Researcher: The target is a fucose-specific lectin from Dothideomycetes, a protein that recognises sugars. The binder is a nanobody. Numbers simply count along each chain, so they are not a standard antibody scheme.
Target sequence: MGATKIRTVESTGVKLAEKCKEITKYDCSEPTWTTHQDRDEIAPPAGTVAIVVDLRNAWGSIRIYQTQNDDYVDMVGMDEKKNLVIVPWQDDWTYLCTGSPQVGCVMKK
Starting nanobody: EVQLVESGGGLVQPGGSLRLSCTASGMIDRMTRMGWYRQAPGNQRELAATILRSGSTFYADSVKGRFTISRDKNTVYLQMNSLKPEDTAVYYCHLRVFPSRDYDENYWGQGTQVTVSS

A model of the two together, with the target as the first chain:
Amino acid sequence: MGATKIRTVESTGVKLAEKCKEITKYDCSEPTWTTHQDRDEIAPPAGTVAIVVDLRNAWGSIRIYQTQNDDYVDMVGMDEKKNLVIVPWQDDWTYLCTGSPQVGCVMKK
Amino acid sequence: EVQLVESGGGLVQPGGSLRLSCTASGMIDRMTRMGWYRQAPGNQRELAATILRSGSTFYADSVKGRFTISRDKNTVYLQMNSLKPEDTAVYYCHLRVFPSRDYDENYWGQGTQVTVSS
């Protein structure tokens, strides 16, 4: 199965946390943002309930993989340009960066 | 063309230790993950341990605290302590490289047998 990808026009940390609460049903932190380098592979901290990929102004994409069997899950950044994209997260996932994507990690409060 | 050369398997008693090693012949500059999968007879191949390009490590729950993965340049090591009969399997070295249309993303060794038996 691929990842759930939810496009949003919300752009403030507070509104993104509210949107993530609607989606995940957890109380959610505001995103903690990182701009990544090409070929970075990131394991978000345990307790990450979603990530937000900011595709409005930066070229980049991510590929999502499972660690359990190295399966490819999905990609964000091909069809989602000019949006923020919320991805409900699983703890055994990583993302592999192409370009310089900006990603916000959202934690369960 | 990449070859993965494994060594270090064998027969040990329960509670024993083994150290596996795997050396990649190339493409280490494109490495995103390197690690070990295992397959017991009649089962699907499963992750034992992997190390990311960043140095971050992941372990199957069944081996946490007993196995330690590490990497030195193009060689990955798996230190296996407190071995149990359920660790008996063929252990395959795995290399994942950054995607390219010019080469495969995943490479596998031929496997090395680990047998834990009284």
How does the starting design sit?

Modeller: All structures and binding effects discussed here are computed predictions; none has been measured in a laboratory. The nanobody lies across strands and loops of the target, where two acids, E41 and D70, sit among nonpolar and polar residues. Binder R33 in CDR1 and R96 in CDR3 both form salt bridges with E41 and D70, and H94 hydrogen-bonds to D70. Around them, L52 in CDR2 packs against E41, F58 in CDR2 against A43, T67 and T94, F98 in CDR3 against R39 and L96, and P99 beside it against R63. Framework residues Y37 and L47 reach N69 and Q68. This design is the first parent.

Researcher: Take R30N in CDR1 with L52R in CDR2. R30 only grazes target R39, while L52 packs on E41. Tighter or looser binding?

Modeller: Looser, by prediction, so the parent stays. The mutant has no dependable pose, so there are no new contacts to read. One possible reason is that L52R puts a charged side chain where a nonpolar one was packed, though R30N changes too.

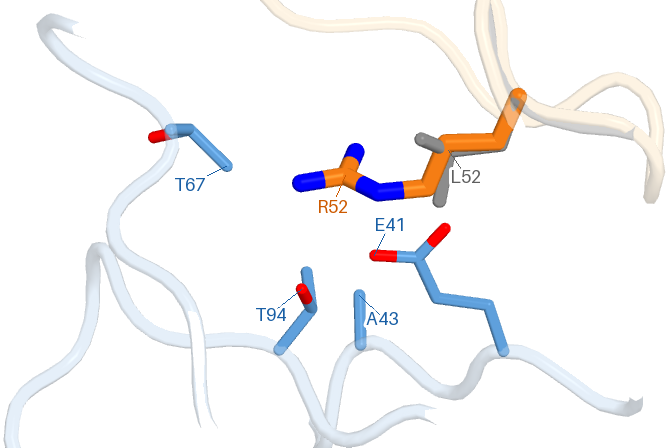
Close-up of L52R laid onto the parent's pose, with the old side chain gray, the new one orange, and target residues E41, A43, T67 and T94 blue. Each close-up shows one of several predicted models, with close polar atoms joined by dashes; the description keeps to bonds found in a majority of the models.

Researcher: Next, D29L in CDR1 and E105D in CDR3. D29 lightly touches R39, and E105 has no lasting contact. Is this mutant worse at binding than the parent?

Modeller: No, the two are predicted to be comparable, and the parent is kept. L29 hydrogen-bonds to R39 through its own backbone, D105 still finds no steady partner, and R96 now packs on D70. E105D keeps the negative charge, which probably makes it a mild change.

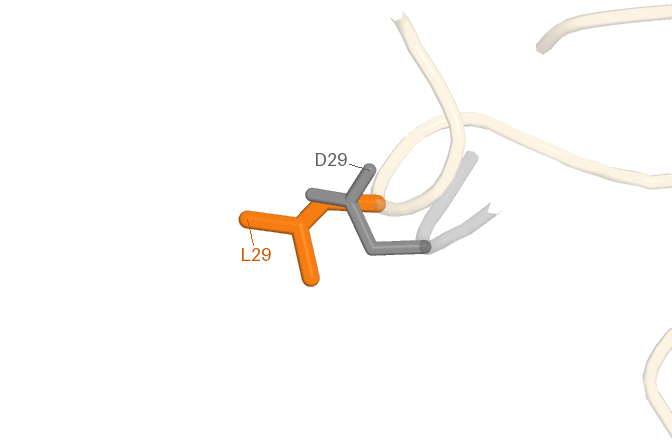
Close-up of D29L, where no target residue is near enough to be drawn.

Researcher: Now two neighbours in CDR3, F98A and P99E. F98 packs on R39 and L96, and P99 on R63. Does binding survive?

Modeller: No, it is predicted to weaken greatly, and the parent stands. No trustworthy placement emerges for either new residue. Alanine is much smaller than phenylalanine and probably cannot fill the same space, but P99E may share the blame.

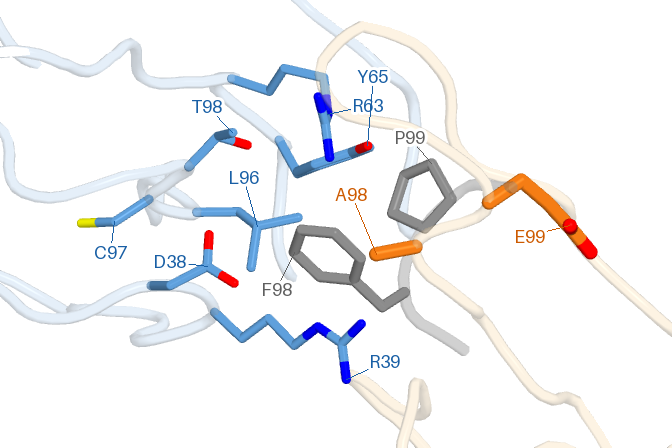
Close-up of F98A and P99E near target residues D38, R39, R63, Y65, L96, C97 and T98.

Researcher: R30Y in CDR1 comes with F58V in CDR2. R30 still only grazes R39; F58 packs on A43, T67 and T94. Does the pair compromise recognition of the target?

Modeller: No, recognition is predicted to improve, and this mutant becomes the parent. Y30 packs on R39, while V58 touches A43 and T67 only lightly. Elsewhere, T32 hydrogen-bonds to E41, and L47 packs on T67 and pairs backbone to backbone with Q68. An aromatic ring probably suits R39 better than another positive charge does. The separate effect of F58V is unknown.

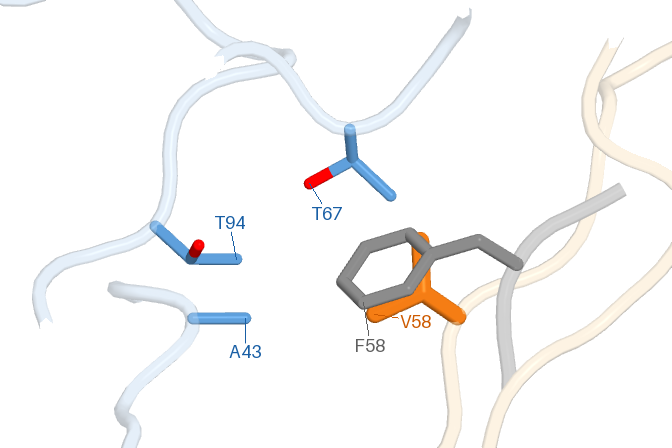
Close-up of F58V with target residues A43, T67 and T94.

Researcher: On that parent, S54D in CDR2 and Y103R in CDR3. What does S54 do, and is binding gained or reduced?

Modeller: The S54 side chain hydrogen-bonds to the backbone of E41, while Y103 has no steady contact. Binding is predicted to be sharply reduced, so the parent is unchanged. The mutant's pose is too uncertain to show what D54 or R103 does, and the parent's contacts don't say which substitution is responsible.

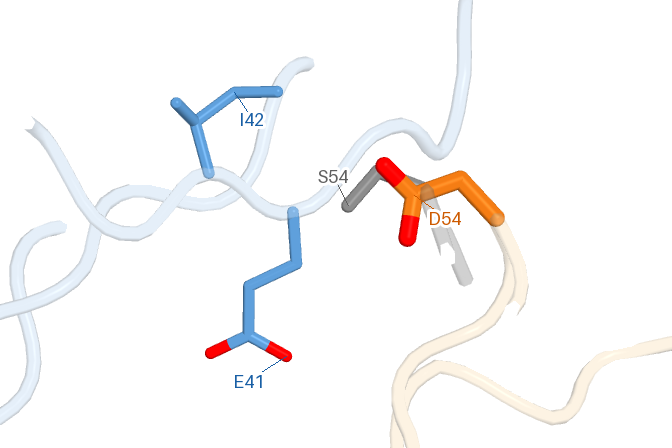
Close-up of S54D with target residues E41 and I42.

Researcher: R96I and F98L, both in CDR3. R96 bridges to E41 and D70 and packs on Y65. F98 packs on R63 and L96, with a backbone hydrogen bond to R39. Tighter or looser?

Modeller: Much looser, according to the prediction, and the parent remains. Neither replacement can be placed reliably. Isoleucine has no charge to offer the two acids, which is a likely part of the loss; the share due to F98L can't be separated.

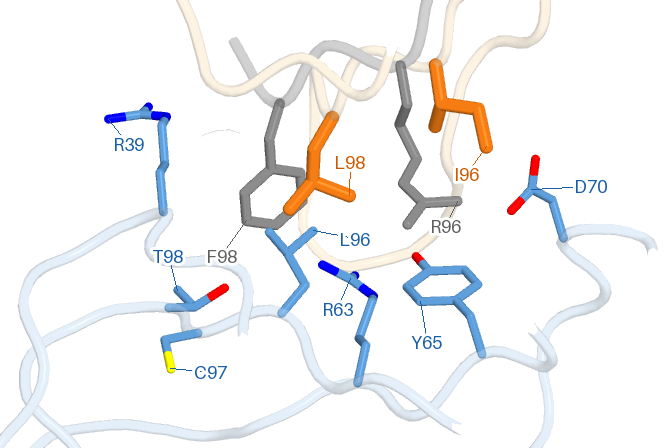
Close-up of F98L and R96I with target residues R39, R63, Y65, D70, L96, C97 and T98.

Researcher: R96I again, this time with H94E. H94 hydrogen-bonds to D70, and R96 has the contacts just described. Is the mutant worse than the parent?

Modeller: Yes, far worse in the predictions, so the parent holds. The modelled complex gives no firm position for E94 or I96. Together the substitutions remove a positive charge and add a negative one close to E41 and D70, so repulsion between like charges is a plausible cause.

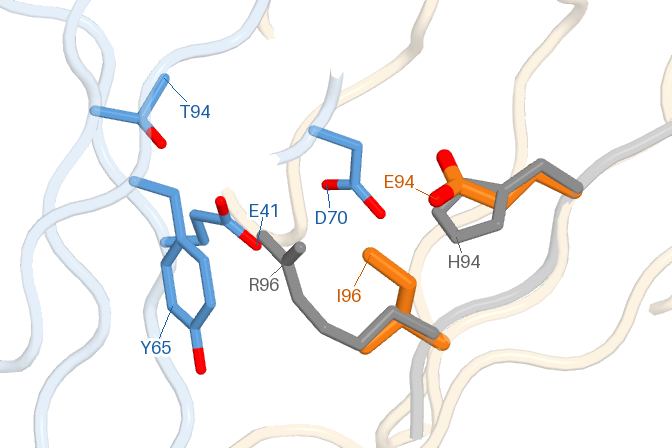
Close-up of R96I and H94E laid onto the parent's pose, with target residues E41, Y65, D70 and T94.

Researcher: What about R96Y with R53P in CDR2? R53 packs on R39; R96 still serves E41, D70 and Y65. Does binding survive intact?

Modeller: No, a large weakening is predicted, and the parent is retained. The new residues have no settled pose. Tyrosine could still pack, but it cannot replace arginine's charge, which probably matters beside two acids. R53P may add to the damage.

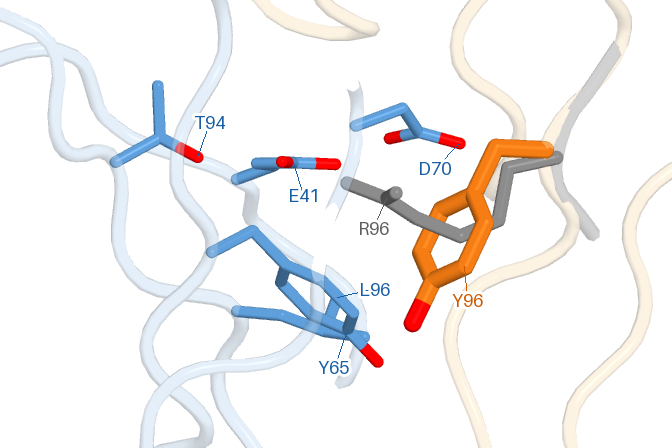
Close-up of R96Y laid onto the parent's pose, with target residues E41, Y65, D70, T94 and L96.

Researcher: R96Y once more, now with L52W. In this parent L52 packs on E41, I42 and A43. Is recognition of the target compromised?

Modeller: Yes, severely, as modelled, and the parent does not change. W52 and Y96 are both left without a believable placement. The missing charge at 96 is again a likely factor, and the bulk of tryptophan may be another.

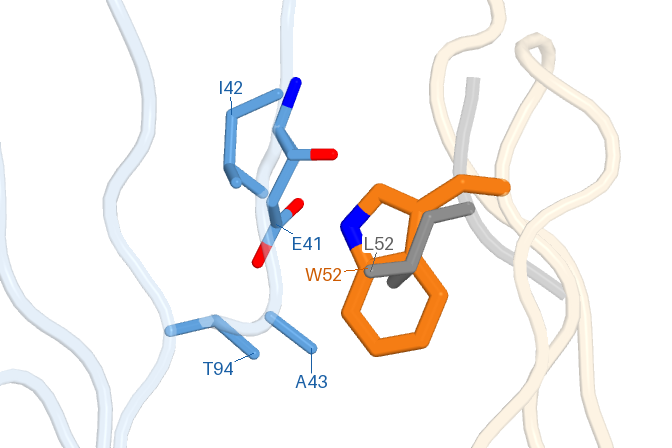
Close-up of L52W laid onto the parent's pose, with target residues E41, I42, A43 and T94.

Researcher: Y30I in CDR1 and F98I in CDR3. Y30 packs on R39; F98 packs on R63 and L96 and hydrogen-bonds to R39 through its backbone. Is binding gained or reduced?

Modeller: Reduced, and by a wide margin in the predictions; the parent is kept. No clear pose remains to inspect. Both substitutions swap an aromatic ring for a smaller aliphatic chain, which probably costs packing around R39, but the pair doesn't show which ring matters more.

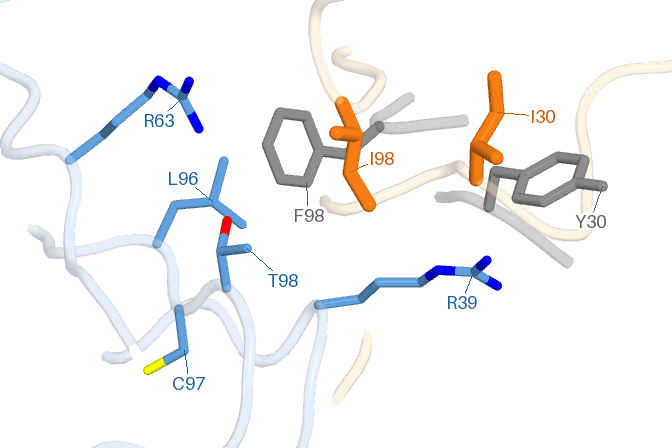
Close-up of F98I and Y30I with target residues R39, R63, L96, C97 and T98.

Researcher: L52I joins N106D in CDR3. L52 packs on E41, I42 and A43, and N106 lightly touches D70. Tighter or looser?

Modeller: Looser by a large predicted margin, so the parent stays in place. The new contacts can't be resolved. N106D brings a negative charge near D70, which may repel it. L52I is a modest change in chemistry, yet its part in the result is not isolated.

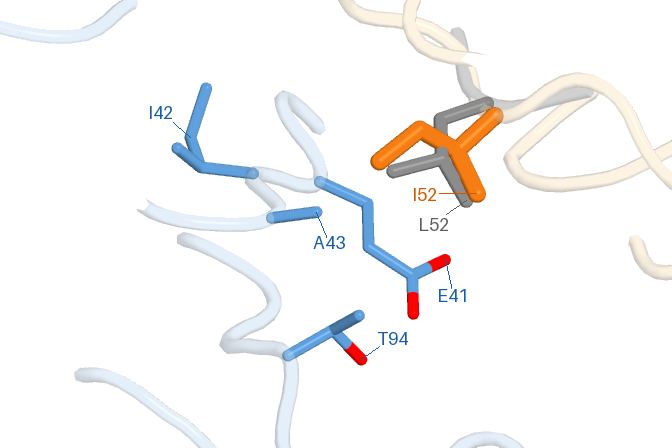
Close-up of L52I with target residues E41, I42, A43 and T94.

Researcher: V58M and F98Y. V58 brushes A43 and T67, while F98 has the contacts around R39, R63 and L96. Is this mutant worse than the parent?

Modeller: No, it is predicted to be better, and it becomes the new parent. M58 packs on A43, T67, D92 and T94. Y98 packs on R39, L96 and T98 and hydrogen-bonds to T98. Some contacts are lost, including the salt bridge from R33 to D70. Tyrosine keeps the aromatic ring and adds a polar group, and the longer methionine reaches more of the target; either or both could explain the gain.

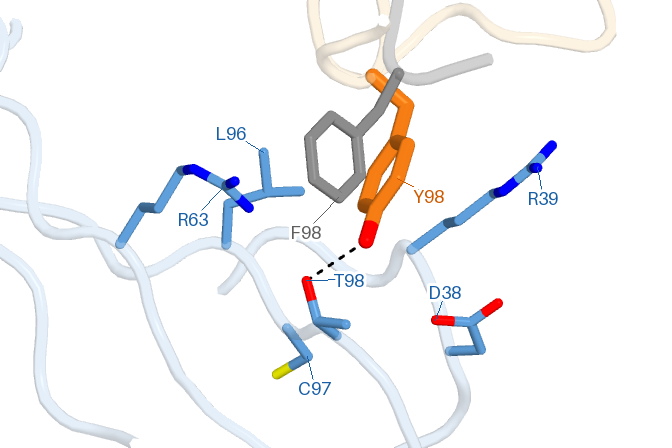
Close-up of F98Y with target residues D38, R39, R63, L96, C97 and T98.

Researcher: From this parent, T32R in CDR1 and R53S in CDR2. T32 hydrogen-bonds to E41 and packs on E41 and L96; R53 barely meets R39. Does binding survive?

Modeller: Not intact: it is predicted to weaken, and the parent stands. Yet R32 gains salt bridges with E41 and D70, and the S53 side chain hydrogen-bonds to the backbones of R39 and E41. Meanwhile Y37 loses its hydrogen bond to the T67 backbone and its packing on N69. The contact changes point both ways and don't settle the cause. Crowding a third arginine near the same two acids may be unfavourable.

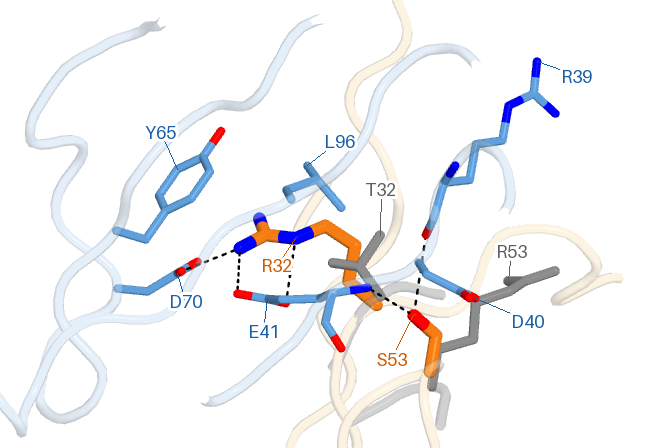
Close-up of T32R and R53S with target residues R39, D40, E41, Y65, D70 and L96.

Researcher: R33Y in CDR1 with L52V in CDR2. R33 bridges to E41, hydrogen-bonds to T67 and T94, and packs on T67; L52 packs on E41. Is recognition compromised?

Modeller: Yes, badly, in the predictions, and the parent remains. Neither Y33 nor V52 settles into a convincing position. Losing the positive charge that faces E41 is a likely contributor, but the smaller side chain at 52 could matter as well.

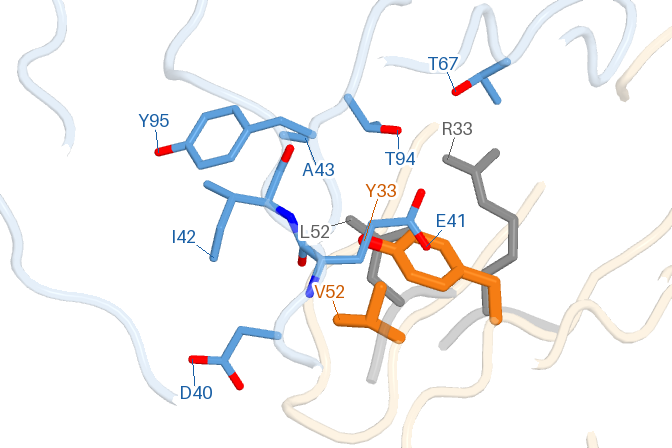
Close-up of R33Y and L52V laid onto the parent's pose, with target residues D40, E41, I42, A43, T67, T94 and Y95.

Researcher: R53K and S54D, side by side in CDR2. R53 just touches R39, and S54 just touches E41. Is binding gained or reduced?

Modeller: Gained, by prediction, and this mutant is now the parent. Neither K53 nor D54 makes a steady contact. The changes appear elsewhere: R33 regains its salt bridge with D70 and packs on E41, and Y37 packs on T67, while R33 drops its hydrogen bonds to T67 and T94. Any benefit is therefore probably indirect, and the contacts don't show how it arises.

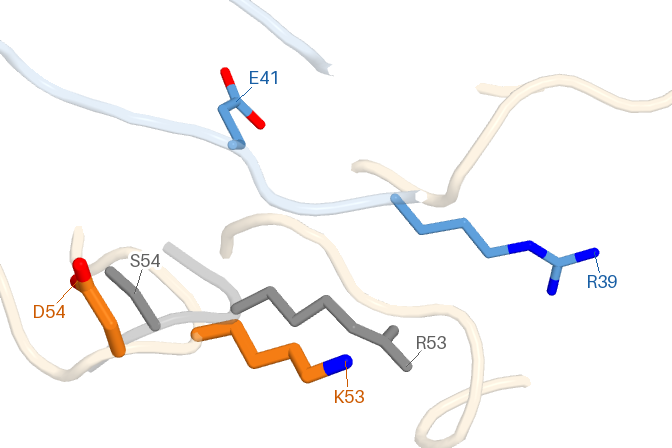
Close-up of R53K and S54D with target residues R39 and E41.

Researcher: M58H in CDR2 and P99E in CDR3. M58 packs on A43, T67, D92 and T94, and P99 on L96. Tighter or looser?

Modeller: Far looser, as predicted, so the parent is kept. H58 holds on to T67 and D92 but loses A43 and T94, and E99 has no steady contact. New contacts from Y30 to R39 and from R96 to E41 don't rescue it. Replacing two nonpolar side chains with polar or charged ones probably costs packing.

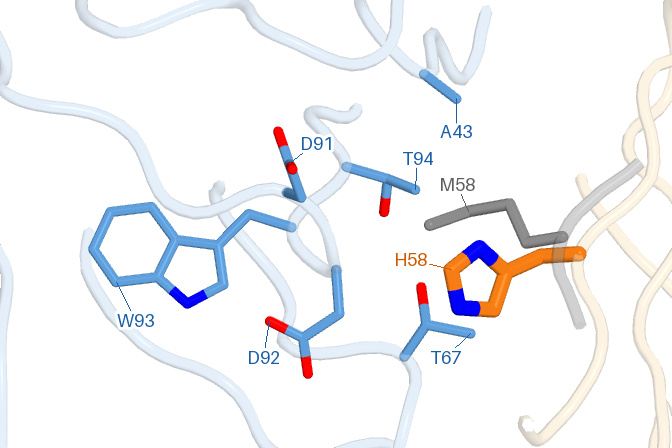
Close-up of M58H with target residues A43, T67, D91, D92, W93 and T94.

Researcher: L52F with R96Y. L52 packs on E41, I42 and A43; R96 bridges to D70 and packs on Y65. Is the mutant worse than the parent?

Modeller: Yes, much worse in the predictions, and the parent stays. Neither aromatic replacement finds a stable pose. As before, tyrosine lacks the charge that pairs with D70, a probable cause, though L52F is not cleared.

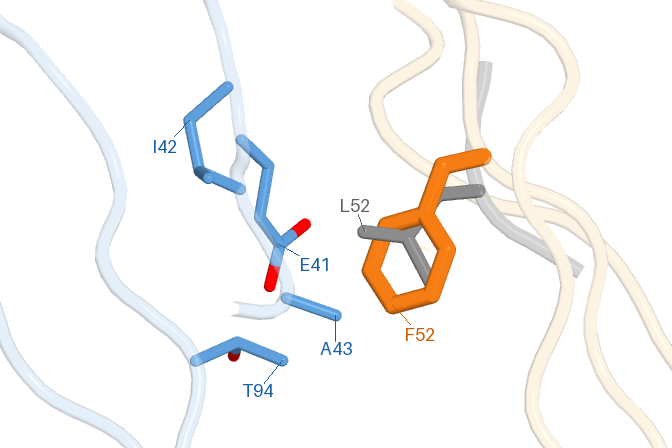
Close-up of L52F with target residues E41, I42, A43 and T94.

Researcher: R33H and R96K. R33 bridges to E41 and D70, and R96 to D70. Does binding survive intact?

Modeller: No, it is predicted to fall sharply, and the parent is unchanged. No reliable contacts form. Lysine keeps a positive charge, so charge at 96 may not be enough by itself. Histidine is smaller and usually less charged than arginine, which may be the larger problem.

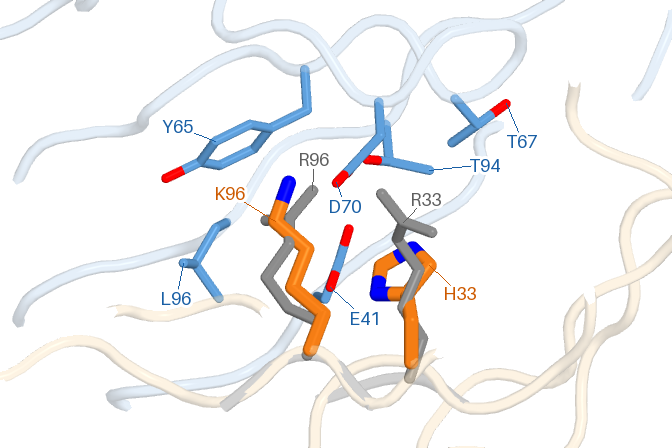
Close-up of R96K and R33H laid onto the parent's pose, with target residues E41, Y65, T67, D70, T94 and L96.

Researcher: Which design is the overall best?

Modeller: The mutant that gained R53K and S54D. Against the starting design it carries R30Y, R53K, S54D, F58M and F98Y, and its predicted binding is far stronger.
Final nanobody: EVQLVESGGGLVQPGGSLRLSCTASGMIDYMTRMGWYRQAPGNQRELAATILKDGSTMYADSVKGRFTISRDKNTVYLQMNSLKPEDTAVYYCHLRVYPSRDYDENYWGQGTQVTVSS

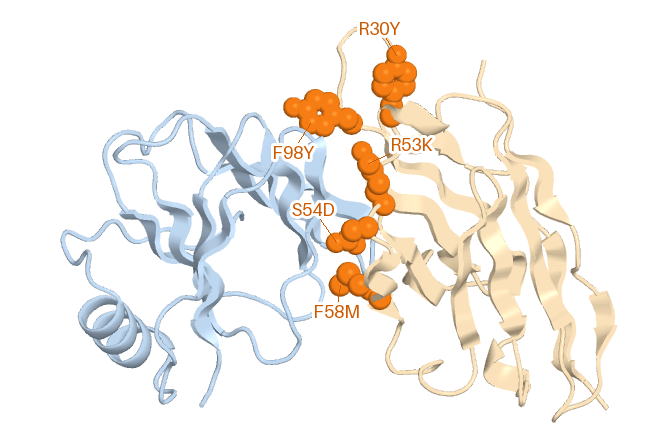
The whole final complex, with the target pale blue, the binder pale orange, and the side chains that differ from the start as orange spheres.

Researcher: What does this target want from a binder?

Modeller: The predictions favor arginine at 33 and 96, facing E41 and D70. Tyrosine or histidine at 33, and isoleucine, tyrosine or lysine at 96, all appear in much weaker mutants, though always with a second substitution. Leucine at 52 is favored over arginine, tryptophan, isoleucine, valine and phenylalanine, with the same caution.

Around that core, the predictions favor a flexible nonpolar side chain such as methionine at 58, against A43, T67 and T94, and tyrosine at 98, near R39, L96 and T98. Tyrosine at 30 also looks suitable beside R39. At 32, threonine looks safer than arginine, despite the extra salt bridges arginine makes. Y37 and L47, never substituted here, support the edge near T67 and Q68.

Avoid adding acids near E41 and D70: H94E and N106D both occur in much weaker mutants. P99E does too, so proline is the safer choice there. S54D is less clear, being in a much weaker mutant with Y103R but a better one with R53K. Since nearly every lesson comes from paired substitutions, testing them singly would show which ones hold.